# Design review: a minibinder against ribonuclease VapC

The target is ribonuclease VapC from a Chloroflexota bacterium.

Target sequence: MLFVDTGALFALMVRDDANHPDAVRAEAEVRNRGEQVWTIDPVLTELWLLLRREIGVIRSDVLVAGVLDRGVRREALEDQDFTRAWQLGRQWADQNFSLTDRQAFAVLERTRRQRAWSYDNDFAVIRLGPGRDRALDLVR

Starting binder sequence: MFVDLGSKELEEAADLLQEIYESGIPPDLQAEYDALYAMVVLNQPSVGSPEFDRRLERLRAAWERRR

Folding the sequences together gives this model.
């Protein structure tokens, strides 16, 4: 189960993004492996906002809808994930994690999933679990 | 910016819909606009179907007549 963040999806969709070549390669490898990709609604909202600035409302609607049509699963946030996201903000006060990233970390922790597709250093820094000892397995 | 929408048909429809949206959707095109929009946002597997092709060409032709 491979989590995908906003930056990875944006890099895949935007040819001029610095990570575009890596994102195209990663998408092909994930598809060939048949690994289920998932994300959370805050990621999709951020992606839409970034795309809207560049290509407008309608093209952004189509692109975000296309993410789901290609089989990216939406993992529903539970109330406990949001509570945990606030705790993560306090625990990692020196890292300035976005609320979106903290919600993703909360879901990764609750579901015991460790695979993440991201170019954001926050995903390299985070440590999950009660002992803060579980690093993510990053696809880049 | 070069963005990959996944297919030429989807790109053509999205570009047309975006252009009409930015100009203000003419009231007499609203129904055809909404129908194509629903296909490309809510039912992307229908892209490339005969119904999709008909709707795209009808909306494009009507829009071209107004430009």
């Amino acid at each position: 189960m491979l989590f995908v963040d906003t930056g990875a999806l944006f890099a895949l969709m935007v040819r001029d993004d610095a990570n575009h070549p890596d994102a195209v390669r990663a998408e092909a490898e994930v598809r060939n492996r048949g690994e289920q990709v998932w994300t959370i609604d805050p990621v999709l909202t951020e992606l839409w906002l970034l795309l809207r600035r560049e290509i407008g409302v309608i093209r952004s609607d189509v692109l975000v809808a296309g993410v789901l049509d290609r089989g990216v699963r939406r993992e529903a946030l539970e109330d406990q994930d949001f509570t945990r996201a606030w705790q993560l903000g306090r625990q990692w006060a020196d890292q300035n994690f976005s609320l979106t990233d903290r919600q993703a970390f909360a879901v990764l922790e609750r579901t015991r999933r460790q695979r993440a597709w991201s170019y954001d250093n926050d995903f390299a820094v985070i440590r999950l679990g009660p002992g803060r000892d579980r690093a993510l397995d990053l696809v880049r | 910016m070069f963005v990959d929408l996944g297919s030429k048909e989807l790109e053509e429809a999205a570009d047309l819909l975006q252009e009409i949206y930015e100009s203000g959707i003419p009231p007499d095109l609203q129904a055809e606009y909404d129908a194509l929009y629903a296909m490309v946002v809510l039912n992307q597997p229908s892209v490339g179907s005969p119904e999709f092709d008909r709707r795209l060409e009808r909306l494009r032709a009507a829009w071209e007549r107004r430009r």

All structures and outcomes here are predictions from computer models, and none has been checked by experiment.

## The binder helices and the target surface around I58

Round 1 makes Q18Y, in the binder's first helix, and is predicted to bind worse. Glutamine lies against target G56, I58 and R59 and hydrogen-bonds to the backbone of I58 and R59. Tyrosine still covers G56 and I58 but gives up the hydrogen bonds, suggesting that this site wants an amide able to reach the backbone. The starting design remains the parent sequence.

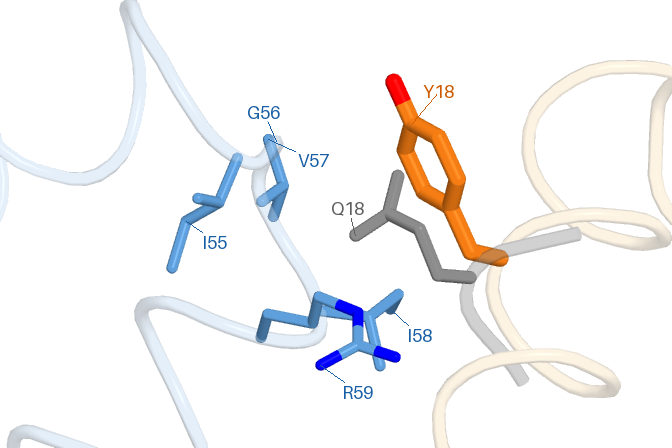
Q18Y beside target residues I55 to R59, with the old side chain gray, the new one orange and the target's residues blue. Each close-up shows one of several predicted models, with close polar atoms joined by dashes; the text goes by what most predictions agree on, which may be fewer bonds.

In round 2, Y37N in the second helix is predicted to be severely damaging and is dropped. Tyrosine rests on target I58 and D61 and hydrogen-bonds to D61, whereas asparagine only grazes I58. The shorter side chain probably cannot span the gap, so both packing and the polar link go.

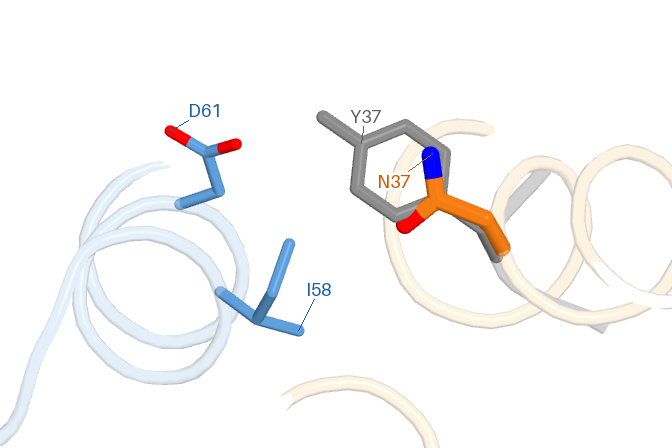
Y37N with target I58 and D61.

Round 3 pairs Q18K with V40A and is expected to give a weaker binder. Lysine reaches target I58 and R59 without the backbone hydrogen bonds, and brings a positive charge near an arginine. Alanine, in the second helix, keeps little of valine's contact with target V62. This round cannot divide the blame, and neither change is kept.

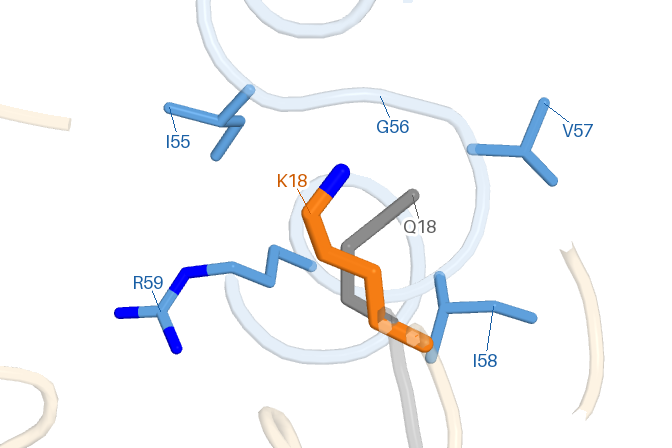
Q18K with target residues I55 to R59.

F2M and Y37Q, combined in round 4, are predicted to bind far worse and are discarded. In the N-terminal loop, methionine preserves phenylalanine's packing and backbone hydrogen bond with target R15. Glutamine at 37 finds no stable contact, and binder Q18 loses hold of target R59. Given round 2, the missing tyrosine is the likelier cause.

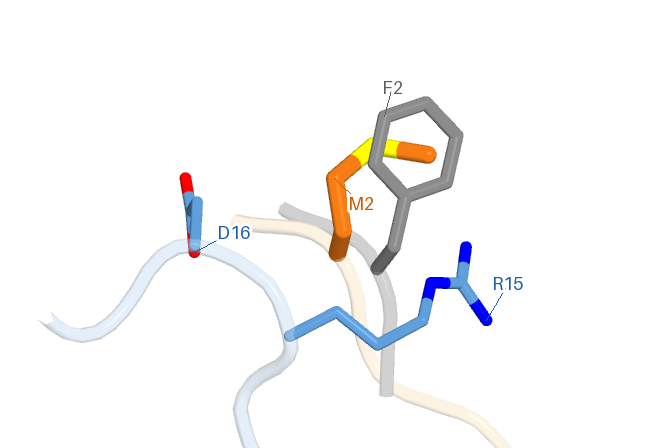
F2M with target R15 and D16.

Round 5 tests Q44E, in the loop after the second helix, which is predicted to be harmful. Glutamine hydrogen-bonds to the backbone of target V62 and lies against D69. Glutamate does neither, and binder P45 also leaves D69, although N43 now touches it. The carboxylate cannot donate a hydrogen bond and is plausibly repelled by D69. Q44 stays.

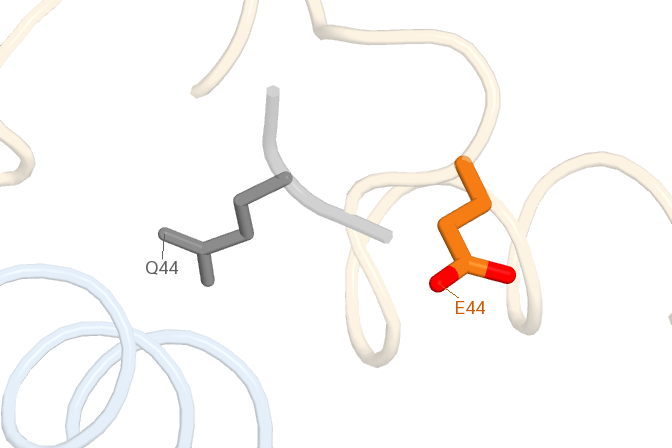
Q44E, with the old binder laid onto the new pose and no target residue near enough to draw.

For Y33N in round 6, predicted binding is essentially unchanged. This second-helix tyrosine only brushes target I58, and asparagine makes no lasting contact, so little interface is lost. The parent sequence is retained.

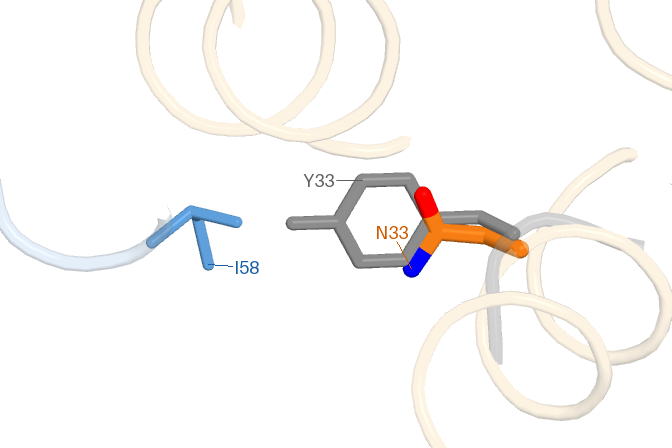
Y33N with target I58.

## The N-terminal loop and the helix positions near V62 and I58

Round 7 introduces M1N, which is predicted to be tolerated but is not adopted. Methionine nestles against target V14 and E54, while asparagine sits loosely by target R15 and D16. The backbone hydrogen bonds from binder F2 to target R15 and from binder D4 to target M13 also disappear. The contacts do not explain why this costs so little.

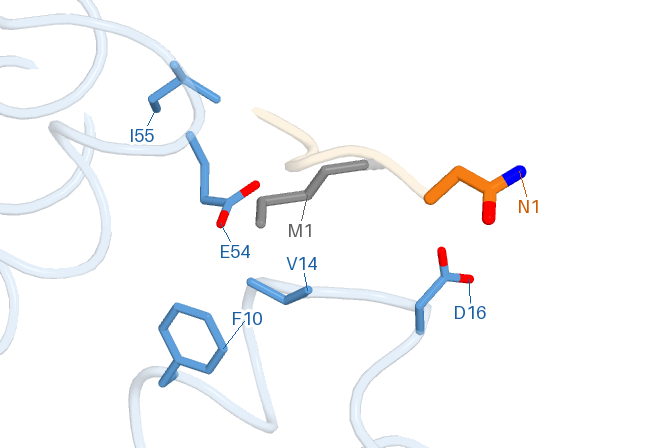
M1N with target F10, V14, D16, E54 and I55.

L10I, in round 8, is predicted to be harmless, with no gain to carry forward. Leucine in the first helix packs against target V62, and isoleucine touches it only lightly. A hydrophobic side chain of the same size seems to suffice even with a looser fit.

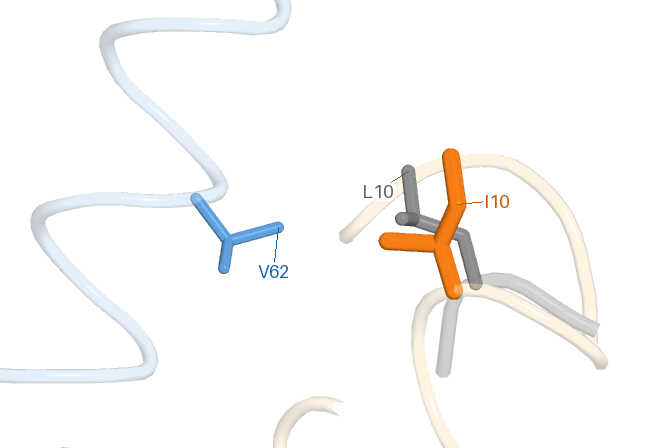
L10I with target V62.

With Y33F, round 9 is predicted to bind better, and this design becomes the parent sequence. Phenylalanine skims target I58 just as tyrosine does, and the only new contact is a distant one between binder M1 and target F10. Removing the hydroxyl may suit the ring's surroundings within the binder, but the contacts offer no clear reason.

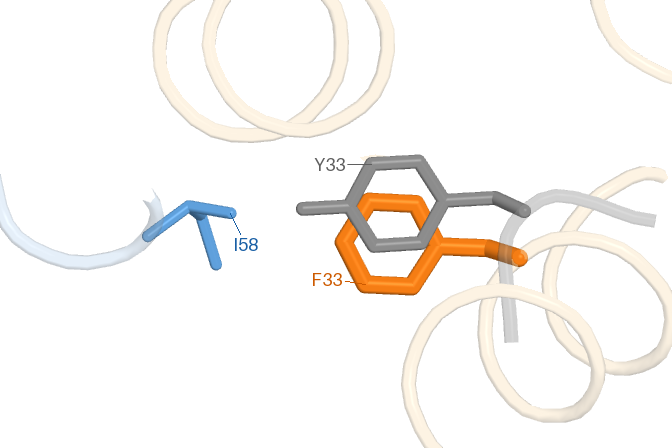
Y33F with target I58.

Round 10 combines Y37L and V40R and is expected to yield a much weaker binder. Leucine keeps target I58 but loses the packing and hydrogen bond with D61. Arginine leaves target V62 to form a salt bridge with D69, and binder M1 loses its contacts. The changes are not separated, but the new charge pair evidently fails to cover the losses. Both are rejected.

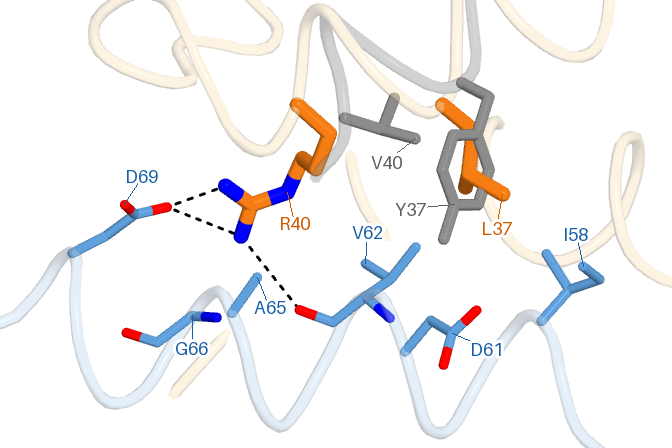
Y37L and V40R with target I58, D61, V62, A65, G66 and D69.

F33L follows in round 11 and is predicted to be very harmful, so F33 stays. Leucine loses only a faint contact with target I58. Asparagine loses the same contact in round 6 without penalty, so the interface does not explain this result, and hydrophobicity alone is a poor guide here.

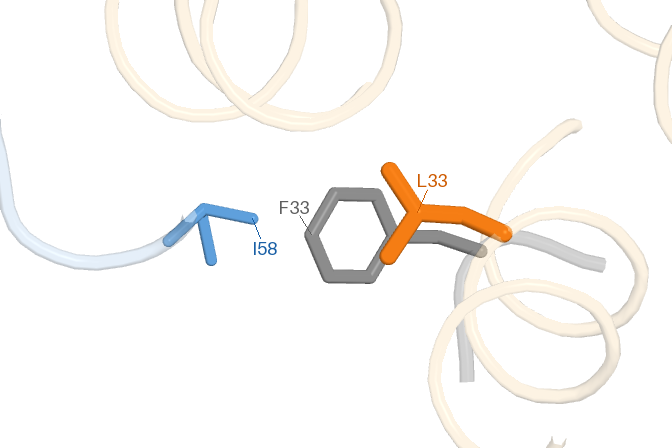
F33L with target I58.

## The target's R15 loop and the helix from R59 to A65

Round 12 makes F2D, which is predicted to be advantageous and enters the parent sequence. Aspartate keeps the packing and backbone hydrogen bond with target R15, adds a salt bridge to it, and gains a backbone hydrogen bond to target D16. Binder V3 now hydrogen-bonds to R15 through its backbone, and binder D4 forms its own salt bridge with that arginine. Acidic partners appear to secure R15 better than an aromatic ring does.

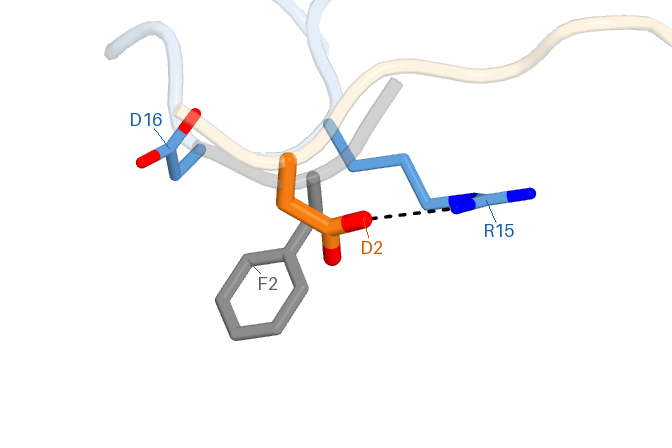
F2D with target R15 and D16.

In round 13, V40T with V41F is predicted to bind much worse, and both second-helix valines stay. Threonine loosens the contact with target V62. Phenylalanine extends from target D61 to A65, while binder Y37 stops packing against D61. The large ring may crowd the tyrosine, though the polar threonine could also contribute.

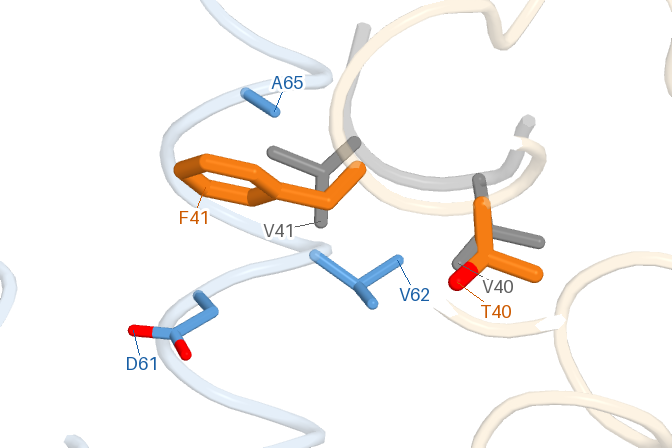
V40T and V41F with target D61, V62 and A65.

Round 14 changes the first helix with D15N and Y21E, and predicted binding holds about level. Binder position 15 trades a salt bridge with target R59 for a hydrogen bond. At 21, glutamate keeps tyrosine's contact with target I58 but not V57. Neither the charge nor the ring seems essential, unless the effects offset each other. The pair is not adopted.

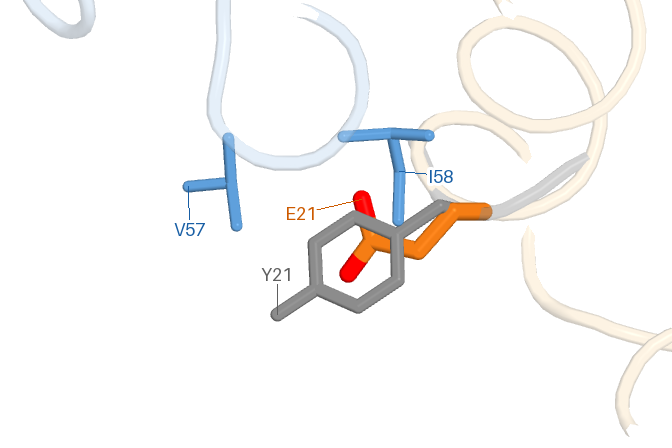
Y21E with target V57 and I58.

L10Y, in round 15, is predicted to be highly damaging and is dropped. Tyrosine scarcely meets target V62, binder A14 loses V62, and binder P45 loses target D69. Isoleucine's light contact is tolerated, so the likelier problem is a bulky ring disturbing how the binder sits on the target helix.

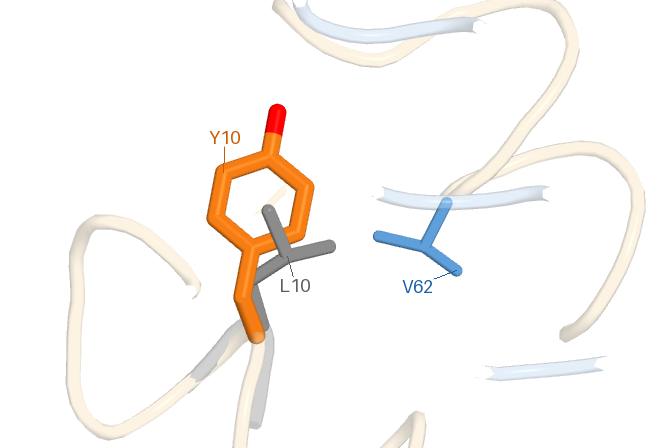
L10Y with target V62.

Round 16 brings L5W and E11K together and is expected to produce a stronger binder, which becomes the parent sequence. Leucine in the N-terminal loop packs against target L63, whereas tryptophan spreads across R59, V62 and L63, although binder V3 loses target I55. Position 11, in the first helix, has no persistent target contact as glutamate or lysine. The broader packing is the more obvious explanation, but a contribution from the charge reversal cannot be excluded.

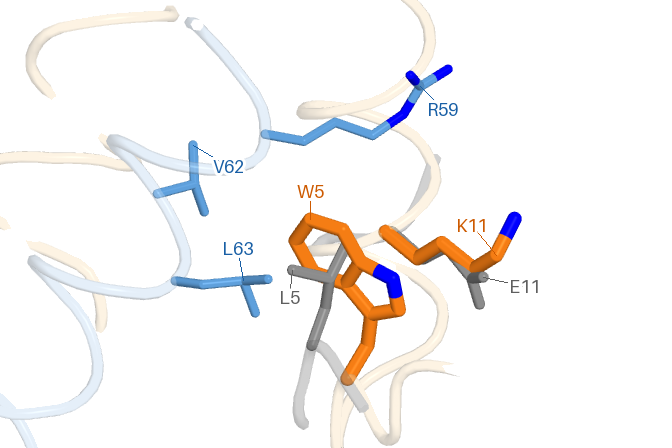
L5W and E11K with target R59, V62 and L63.

Round 17 tries V40A alone, which is predicted to be tolerated and leaves the parent sequence unchanged. Alanine largely withdraws from target V62, but binder V41 picks up that contact and binder A14 meets target R59, perhaps compensating. This points to Q18K as the cost in round 3, though the parent sequence differs.

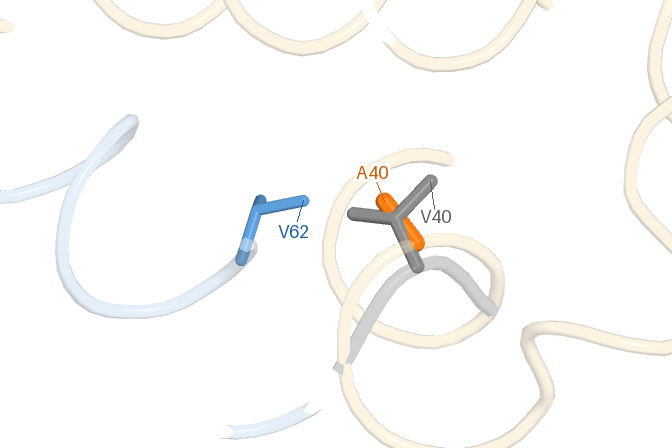
V40A with target V62.

## The interface as a whole

The best design comes from round 16 and carries F2D, L5W, E11K and Y33F. It is predicted to bind far better than the starting design, and its interface is modelled with confidence.

Final binder sequence: MDVDWGSKELKEAADLLQEIYESGIPPDLQAEFDALYAMVVLNQPSVGSPEFDRRLERLRAAWERRR

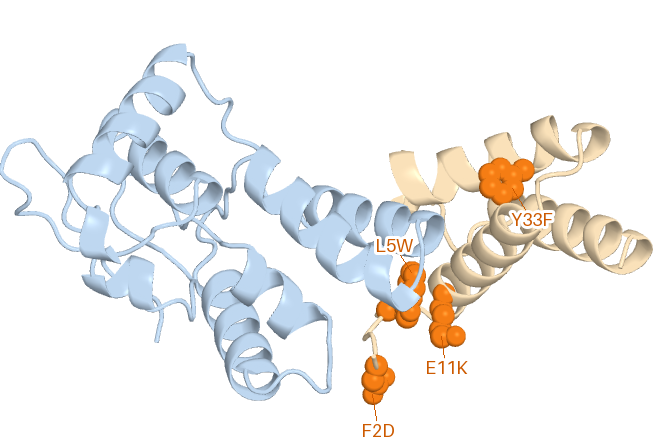
The whole final complex, with the target pale blue, the binder pale orange and the side chains that differ from the start as orange spheres.

The predictions favor a binder that covers target I58, V62 and L63 and places hydrogen bonds around them. Binder Y37 supplies a ring for I58 and a hydroxyl for D61, and every design lacking it is predicted to bind far worse. Binder Q18 and Q44 supply neutral amides that reach the target backbone, at V57 to R59 and at V62 respectively. In the N-terminal loop, the models prefer aspartate at 2, working with D4 on target R15, and tryptophan at 5, tested only alongside K11. Phenylalanine is favored at 33 for reasons the contacts leave open.

Position 10 suits a medium aliphatic residue, and 40 accepts valine or alanine. Binder positions 1, 15 and 21 show some latitude. The predictions argue against tyrosine at 10, tyrosine or probably lysine at 18, leucine at 33, and an acid at 44 near target D69. Arginine at 40 and phenylalanine at 41 also warrant caution, although each appears only in a paired change.